The surface this nanobody covers on the Streptomyces acetyl-CoA carboxylase biotin carboxyl carrier protein is a patch of strands and loops, where acidic side chains lie among prolines and other nonpolar residues.

Target sequence: MVHRLTERAEVMSVSRELQVVASPVVGTFHAAPPQPNASPFVAVGQSVREGDTLCIVEAQGLMNEIPAERAGVIAERLVDHGAPVEYGQPLFTIK

Starting nanobody: EVQLVESGGGLVQPGGSLTLSCAASGFTFRIYVMAWYRQAPGKKRELVAGIARAGYTRYMDSVKGRFTISRDNAKNSVYLQMNSLRAEDTAVYYCAAHTWRGGYRQYWGQGTLVTVSS

Modelled complex:
């Protein structure tokens, strides 16, 4: 019975040491505050603490800050500013 | 029990001002996106203004420069300062709270009537 699950282990190992930050809602990804010429909230390689804002996902006109759930270092940003995102779509990885 | 209680509505002349207040209880206010919506008779409810957890604001085009949304996390309250009121602003105004943390949740107040008339 156990044999059929082992073949999926390599798919699950992508985030073994990484935390994946996923969108909680269908919307539009914003890497920066909604101000002209604003710098992104975070950059790859930046240290973040629990609660630090990583991005905004805008849904139905409302801006939802997406915070880091734990401290770490931004490994990747997986979505371009202004791009649409789906529920559960990975946005960042944190190591 | 979750409650959102609006106050401050009333009758006002065009060009006048009102401040709406919304007192929240029964949930962790600081982690919710707060918003004001309005609904005029025979029309769909529309988002007037929203304020994110950290204070980023968004306004519908017709109220920009006239309305200001603010929040006071210590008092679990959100406000809508409405200036230069017009007849088109007549509606029932609703306070709403939104969160996507732990799944989408939304709470509504019962509304407060604003009438702008000569």
């Amino acid at each position: 019975m156990v044999h059929r699950l082992t073949e999926r282990a390599e798919v699950m190992s992508v985030s073994r040491e990484l935390q994946v930050v996923a969108s909680p809602v269908v919307g539009t990804f914003h890497a920066a505050p909604p101000q002209p010429n604003a710098s992104p909230f975070v950059a790859v390689g930046q240290s973040v603490r629990e609660g630090d804002t990583l991005c905004i996902v805008e849904a139905q006109g409302l801006m939802n800050e997406i915070p880091a759930e734990r401290a770490g270092v931004i490994a990747e940003r997986l979505v371009d500013h202004g791009a649409p995102v789906e529920y559960g779509q990975p946005l960042f990885t944190i190591k | 029990e979750v409650q959102l209680v609006e106050s401050g509505g009333g009758l006002v002349q065009p060009g006048g001002s009102l401040t709406l207040s919304c007192a929240a209880s029964g949930f962790t206010f600081r982690i919710y996106v707060m918003a004001w919506y309005r609904q005029a008779p025979g029309k769909k409810r529309e988002l007037v203004a929203g304020i994110a957890r950290a204070g980023y604001t968004r306004y519908m085009d017709s109220v920009k420069g006239r309305f200001t949304i603010s929040r006071d996390n210590a008092k679990n309250s959100v406000y809508l300062q409405m200036n230069s009121l017009r007849a088109e602003d007549t509606a029932v105004y609703y306070c709403a709270a939104h969160t996507w943390r732990g799944g989408y949740r939304q709470y509504w107040g019962q509304g407060t009537l604003v009438t702008v008339s000569s």

All structures and effects on binding described here are computed, and none has been measured. Numbering runs sequentially along each chain, without an antibody scheme. Each candidate is made from the best nanobody so far, called the reference, and compared with it. Residues belong to the nanobody unless identified as the target's.

Problem. What happens when CDR2 takes two mutations, alanine 52 to tryptophan and tyrosine 56 to methionine?

Solution. Predicted binding is greatly reduced, so the starting design stays the reference. There, Ala52 rests against target Met63, and Tyr56 against target Pro33, Pro34, Phe41 and Glu65. The candidate has no reliable pose. Crowding at 52 or loss of the ring at 56 could be responsible.

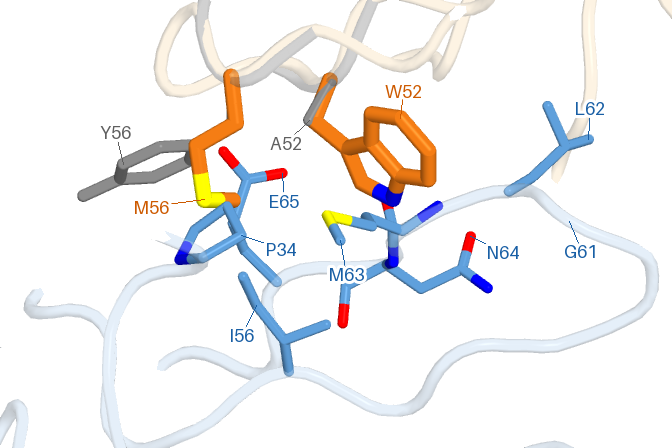
Alanine 52 to tryptophan and tyrosine 56 to methionine near target Pro34, Met63 and Glu65, with old side chains gray, new ones orange and target residues blue. Each close-up shows one of several predicted models, with close polar atoms joined by dashes; some don't hold up in repeat predictions, and the text doesn't count them.

Problem. How does alanine 52 to valine fare alongside tryptophan 100 to tyrosine in CDR3?

Solution. Predicted affinity is higher, and this candidate becomes the reference. Val52 keeps target Met63 and also reaches target Glu65. The smaller Tyr100 holds target Pro24 and Asn64 but lets go of target Val25 and Leu62. The pose shifts: Arg53 gains a salt bridge to target Glu65, while Ala54 loses its backbone hydrogen bond to it. The new charge pair may help, but neither mutation can be credited alone.

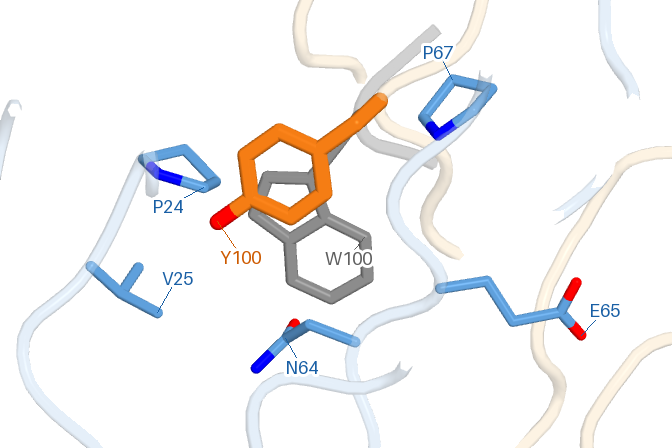
Tryptophan 100 to tyrosine beside target Pro24, Val25 and Asn64.

Problem. What follows from valine 52 to alanine, arginine 58 to tyrosine and tyrosine 100 to tryptophan?

Solution. Predicted affinity is much lower, with no dependable pose. Positions 52 and 100 simply revert, so only Tyr58 separates this candidate from the starting design, which has a defined interface. That points to Arg58 in CDR2, whose salt bridge with target Glu58 a neutral tyrosine cannot replace.

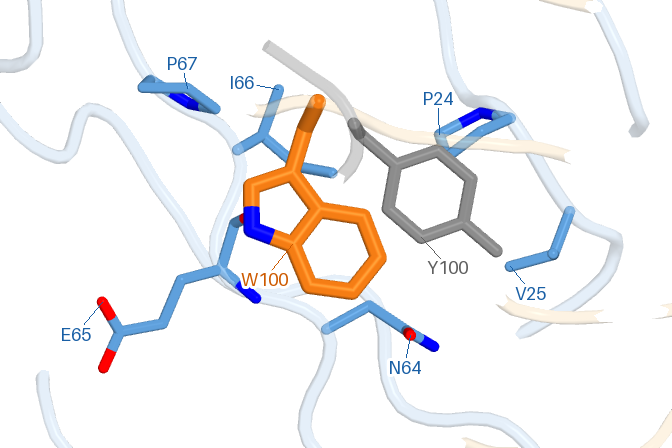
Tyrosine 100 to tryptophan beside target Pro24, Asn64 and Pro67.

Problem. What is the effect of arginine 53 to aspartate with arginine 58 to histidine, both in CDR2?

Solution. The pair sharply reduces predicted binding and leaves the placement uncertain. In the reference, these arginines pair with target Glu65 and Glu58, respectively. Aspartate would bring like charges together, and histidine is shorter and mostly neutral, so both salt bridges are probably lost.

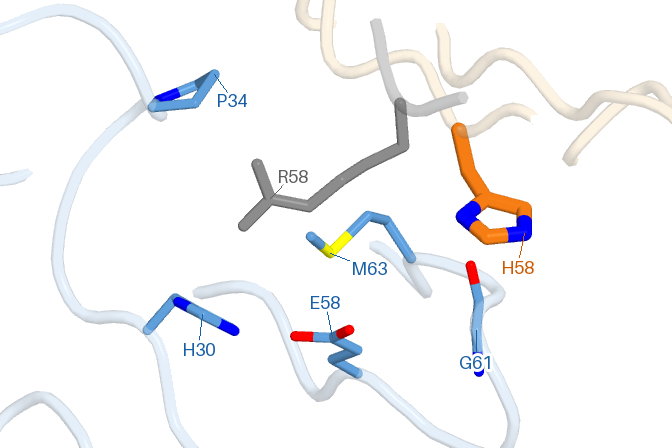
Arginine 58 to histidine near target Pro34, Glu58 and Met63.

Problem. How does the design respond to alanine 35 to valine in CDR1 plus arginine 58 to tyrosine?

Solution. Predicted binding is strongly reduced, and no clear pose emerges. Ala35 only grazes target Leu62, whereas Arg58 lies against target Pro34, Glu58 and Met63. Losing its charge is a plausible cause, though the valine may contribute.

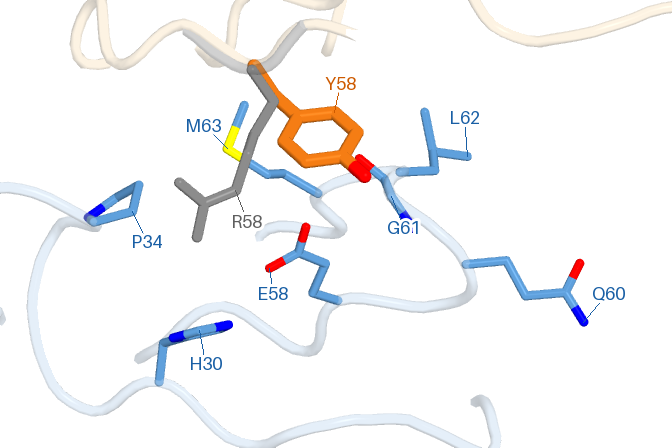
Arginine 58 to tyrosine near target His30, Glu58 and Met63.

Problem. Take valine 52 to isoleucine, arginine 58 to tryptophan and tyrosine 100 to isoleucine. What results?

Solution. This candidate has far lower predicted affinity and cannot be placed reliably. Tryptophan offers target Glu58 no opposite charge, Ile100 lacks the ring that meets target Pro24 and Asn64, and Ile52 adds bulk near target Met63. Any of these might matter.

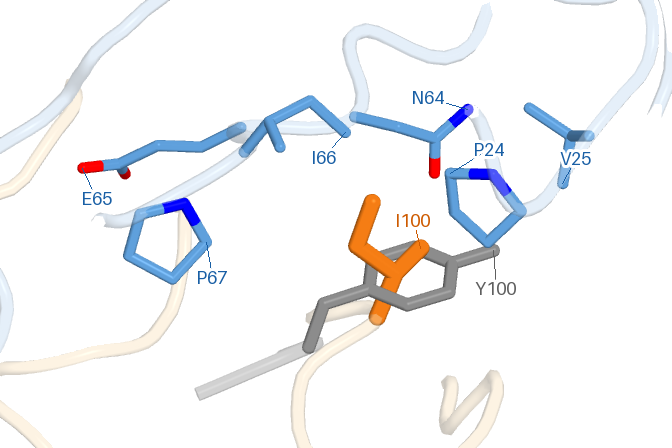
Tyrosine 100 to isoleucine beside target Pro24, Val25 and Asn64.

Problem. What do glycine 50 to isoleucine and arginine 58 to leucine do in CDR2?

Solution. They greatly reduce predicted binding, leaving no trustworthy pose. Gly50 sits at the edge of contact with target Met63, where a branched side chain may not fit. Leucine can mimic the nonpolar stem of Arg58, but not its charged tip.

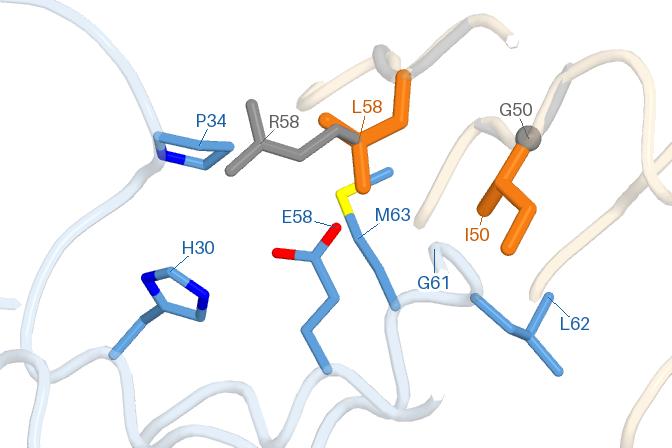
Glycine 50 to isoleucine and arginine 58 to leucine near target Glu58, Leu62 and Met63.

Problem. What comes of arginine 58 to valine, histidine 98 to threonine and tyrosine 100 to alanine?

Solution. Predicted affinity is again much lower, and the new contacts are unknown. In the reference, His98 of CDR3 touches target Leu62 and hydrogen bonds to target Asn64, which Tyr100 also contacts. Shortening all three side chains likely strips away packing and polar bonds together.

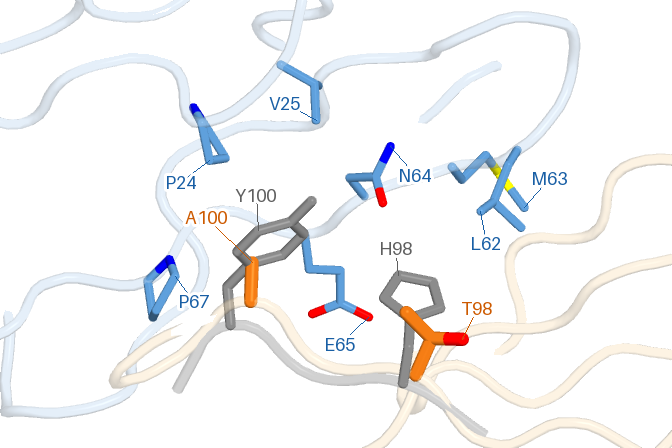
Histidine 98 to threonine and tyrosine 100 to alanine near target Pro24, Leu62 and Asn64.

Problem. How does arginine 53 to isoleucine combine with tyrosine 56 to arginine?

Solution. Predicted binding is heavily reduced, with no settled pose. Isoleucine cannot form the salt bridge to target Glu65, and a flexible, charged arginine may be a poor substitute for the ring lying on target Pro33, Pro34 and Gln35.

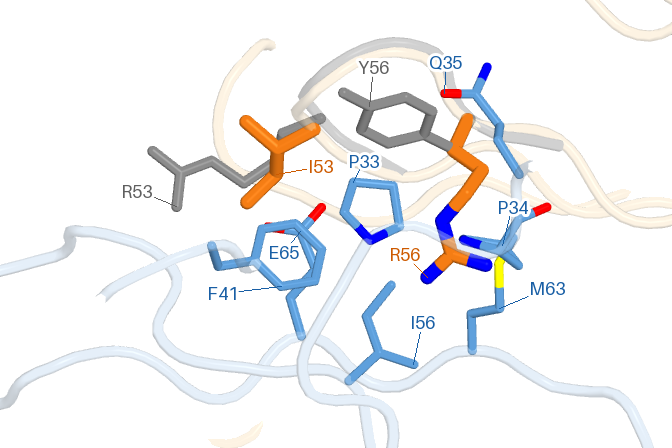
Arginine 53 to isoleucine and tyrosine 56 to arginine near target Pro33, Pro34 and Glu65.

Problem. Within CDR3, what is the result of tyrosine 100 to tryptophan and glutamine 106 to glutamate?

Solution. Predicted binding is greatly improved, and both mutations join Val52 in the new reference. Trp100 keeps target Pro24 and Asn64, extends to target Val25 and Pro67, and hydrogen bonds to that asparagine. Position 106 makes no lasting target contact before or after. The broader ring is the likelier explanation, although an effect of the added charge cannot be excluded.

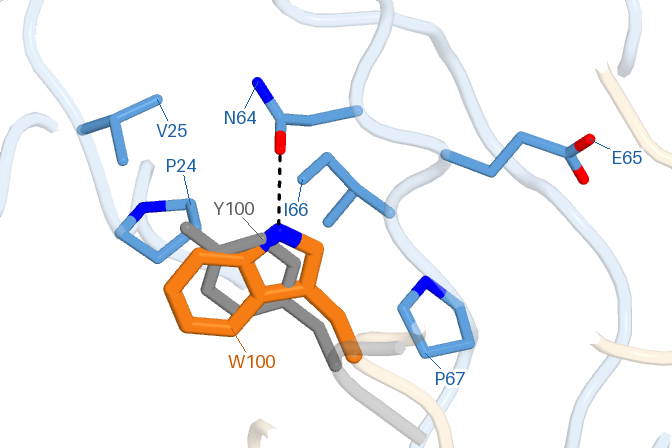
Tyrosine 100 to tryptophan among target Pro24, Val25, Asn64 and Pro67.

Problem. What about tyrosine 56 to histidine together with arginine 101 to tryptophan in CDR3?

Solution. Predicted affinity is far lower, and the pose is unresolved. Histidine would offer target Pro33 and Pro34 a smaller, more polar ring, while tryptophan puts rigid bulk where Arg101 touches target Gly51. Their effects cannot be separated.

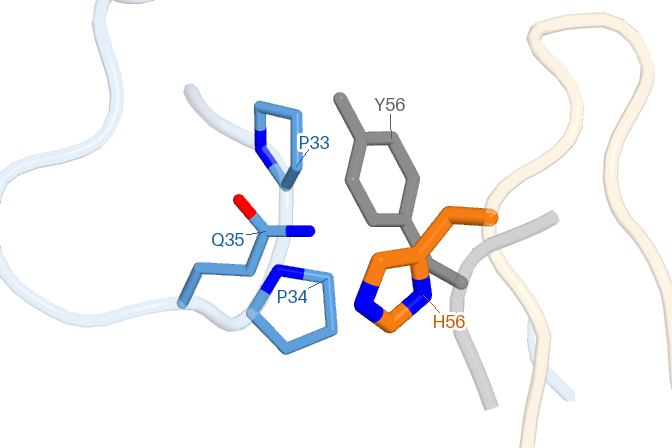
Tyrosine 56 to histidine beside target Pro33, Pro34 and Gln35.

Problem. How does CDR2 fare with arginine 53 to serine, tyrosine 56 to methionine and arginine 58 to tyrosine?

Solution. Predicted binding is greatly reduced, though here the contacts can be read. Ser53 hydrogen bonds to target Glu65 but forms no salt bridge. Met56 stays on target Pro33 and Pro34, trading target Gln35 for Ile56. Tyr58 retains only target Met63. Since much of the packing survives, the missing charge pairs are a reasonable suspect.

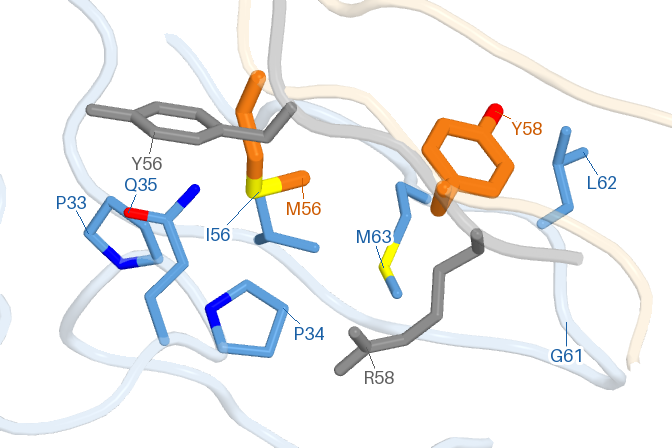
Tyrosine 56 to methionine and arginine 58 to tyrosine near target Pro34, Ile56 and Met63.

Problem. Consider threonine 57 to proline, arginine 58 to glutamine and arginine 101 to proline. What changes?

Solution. The result is much lower predicted affinity, without a credible pose. Glutamine is polar but cannot balance the charge of target Glu58. Thr57 only brushes target Met63 and Arg101 meets target Gly51, yet prolines there could distort the CDR2 and CDR3 backbones.

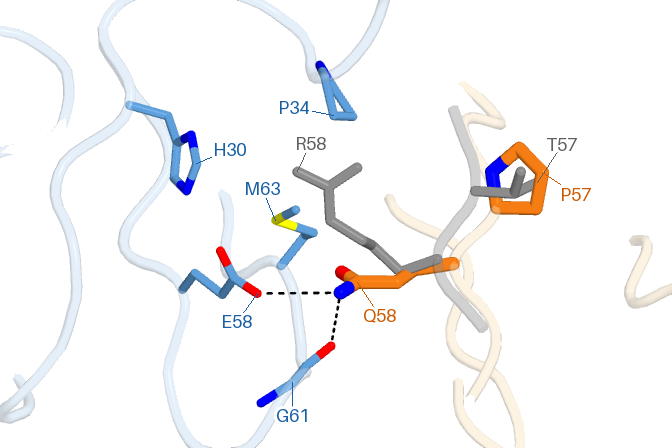
Threonine 57 to proline and arginine 58 to glutamine near target Pro34, Glu58 and Met63.

Problem. What does alanine 54 to valine in CDR2 give when paired with tryptophan 100 to arginine?

Solution. Predicted binding is sharply reduced, and the candidate finds no convincing position. Ala54 scarcely reaches target Glu65, while Trp100 covers target Pro24, Val25, Asn64 and Pro67. That largely nonpolar patch probably suits arginine poorly, though Val54 is not tested alone.

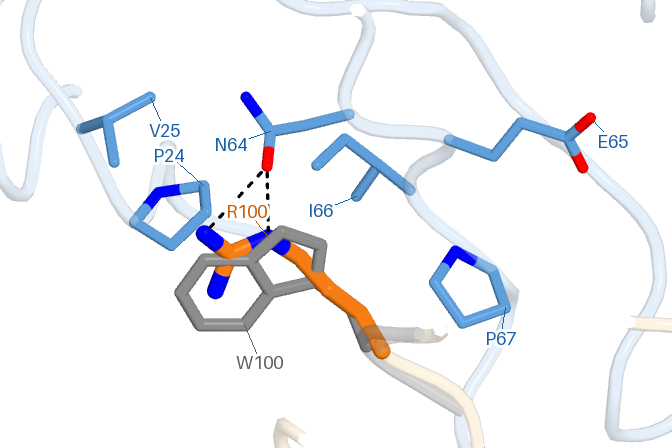
Tryptophan 100 to arginine beside target Pro24, Val25 and Pro67.

Problem. Where do tyrosine 56 to leucine and tryptophan 100 to serine lead?

Solution. They give far lower predicted affinity and an indeterminate pose. Each removes an aromatic ring from target prolines: Pro33 and Pro34 for the first, Pro24 and Pro67 for the second. Flat rings stack well on proline, which may explain the loss.

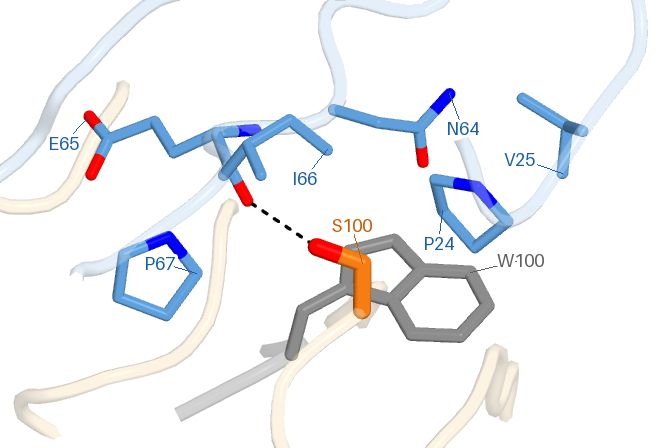
Tryptophan 100 to serine beside target Pro24, Asn64 and Pro67.

Problem. What happens with valine 52 to serine, alanine 54 to leucine and tryptophan 100 to tyrosine?

Solution. Predicted binding is improved, and all three mutations are kept. Ser52 still touches target Met63 and now hydrogen bonds to target Glu65. Leu54 leans on target Thr53 and Glu65, with a backbone hydrogen bond to the latter. Tyr100 keeps target Pro24, Val25 and Asn64 but gives up the hydrogen bond and target Pro67, which Arg101 now contacts. The CDR2 gains may outweigh the smaller ring, but no mutation is isolated.

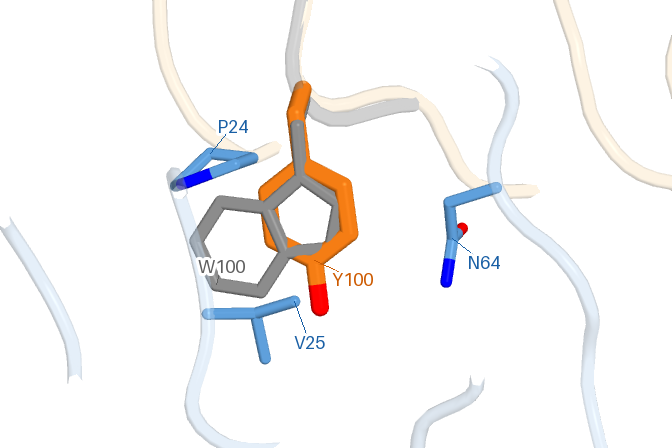
Tryptophan 100 to tyrosine beside target Pro24, Val25 and Asn64.

This last candidate is the best overall, with much higher predicted affinity than the start. It differs by Ser52, Leu54, Tyr100 and Glu106.

Final nanobody: EVQLVESGGGLVQPGGSLTLSCAASGFTFRIYVMAWYRQAPGKKRELVAGISRLGYTRYMDSVKGRFTISRDNAKNSVYLQMNSLRAEDTAVYYCAAHTYRGGYREYWGQGTLVTVSS

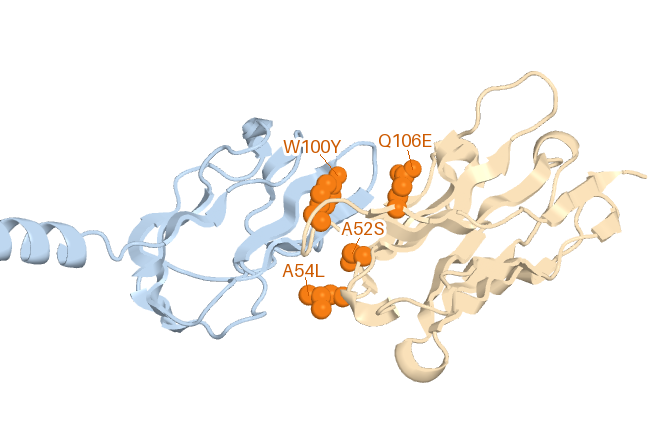
The whole final complex, with the target pale blue, the nanobody pale orange and side chains that differ from the start as orange spheres.

Against this target, the predictions favor a CDR2 that engages both glutamates. Arg58 pairs with target Glu58, and every candidate that replaces it has much lower predicted affinity, although always with other mutations to the reference. Target Glu65 takes hydrogen bonds from a small polar Ser52 and through backbone interactions with Arg53 and Leu54, and arginine appears worth keeping at 53.

The target's proline patches appear to want aromatic rings: tyrosine at 56, and tyrosine or tryptophan at 100, depending on the accompanying mutations. Val33, framework Leu47 and His98 pack around target Leu62, with His98 also bonding to target Asn64. The predictions argue against removing the CDR2 arginines, replacing Tyr56 or putting a nonaromatic residue at 100 and, more tentatively, against bulky side chains at 50 and 52 or prolines at 57 and 101.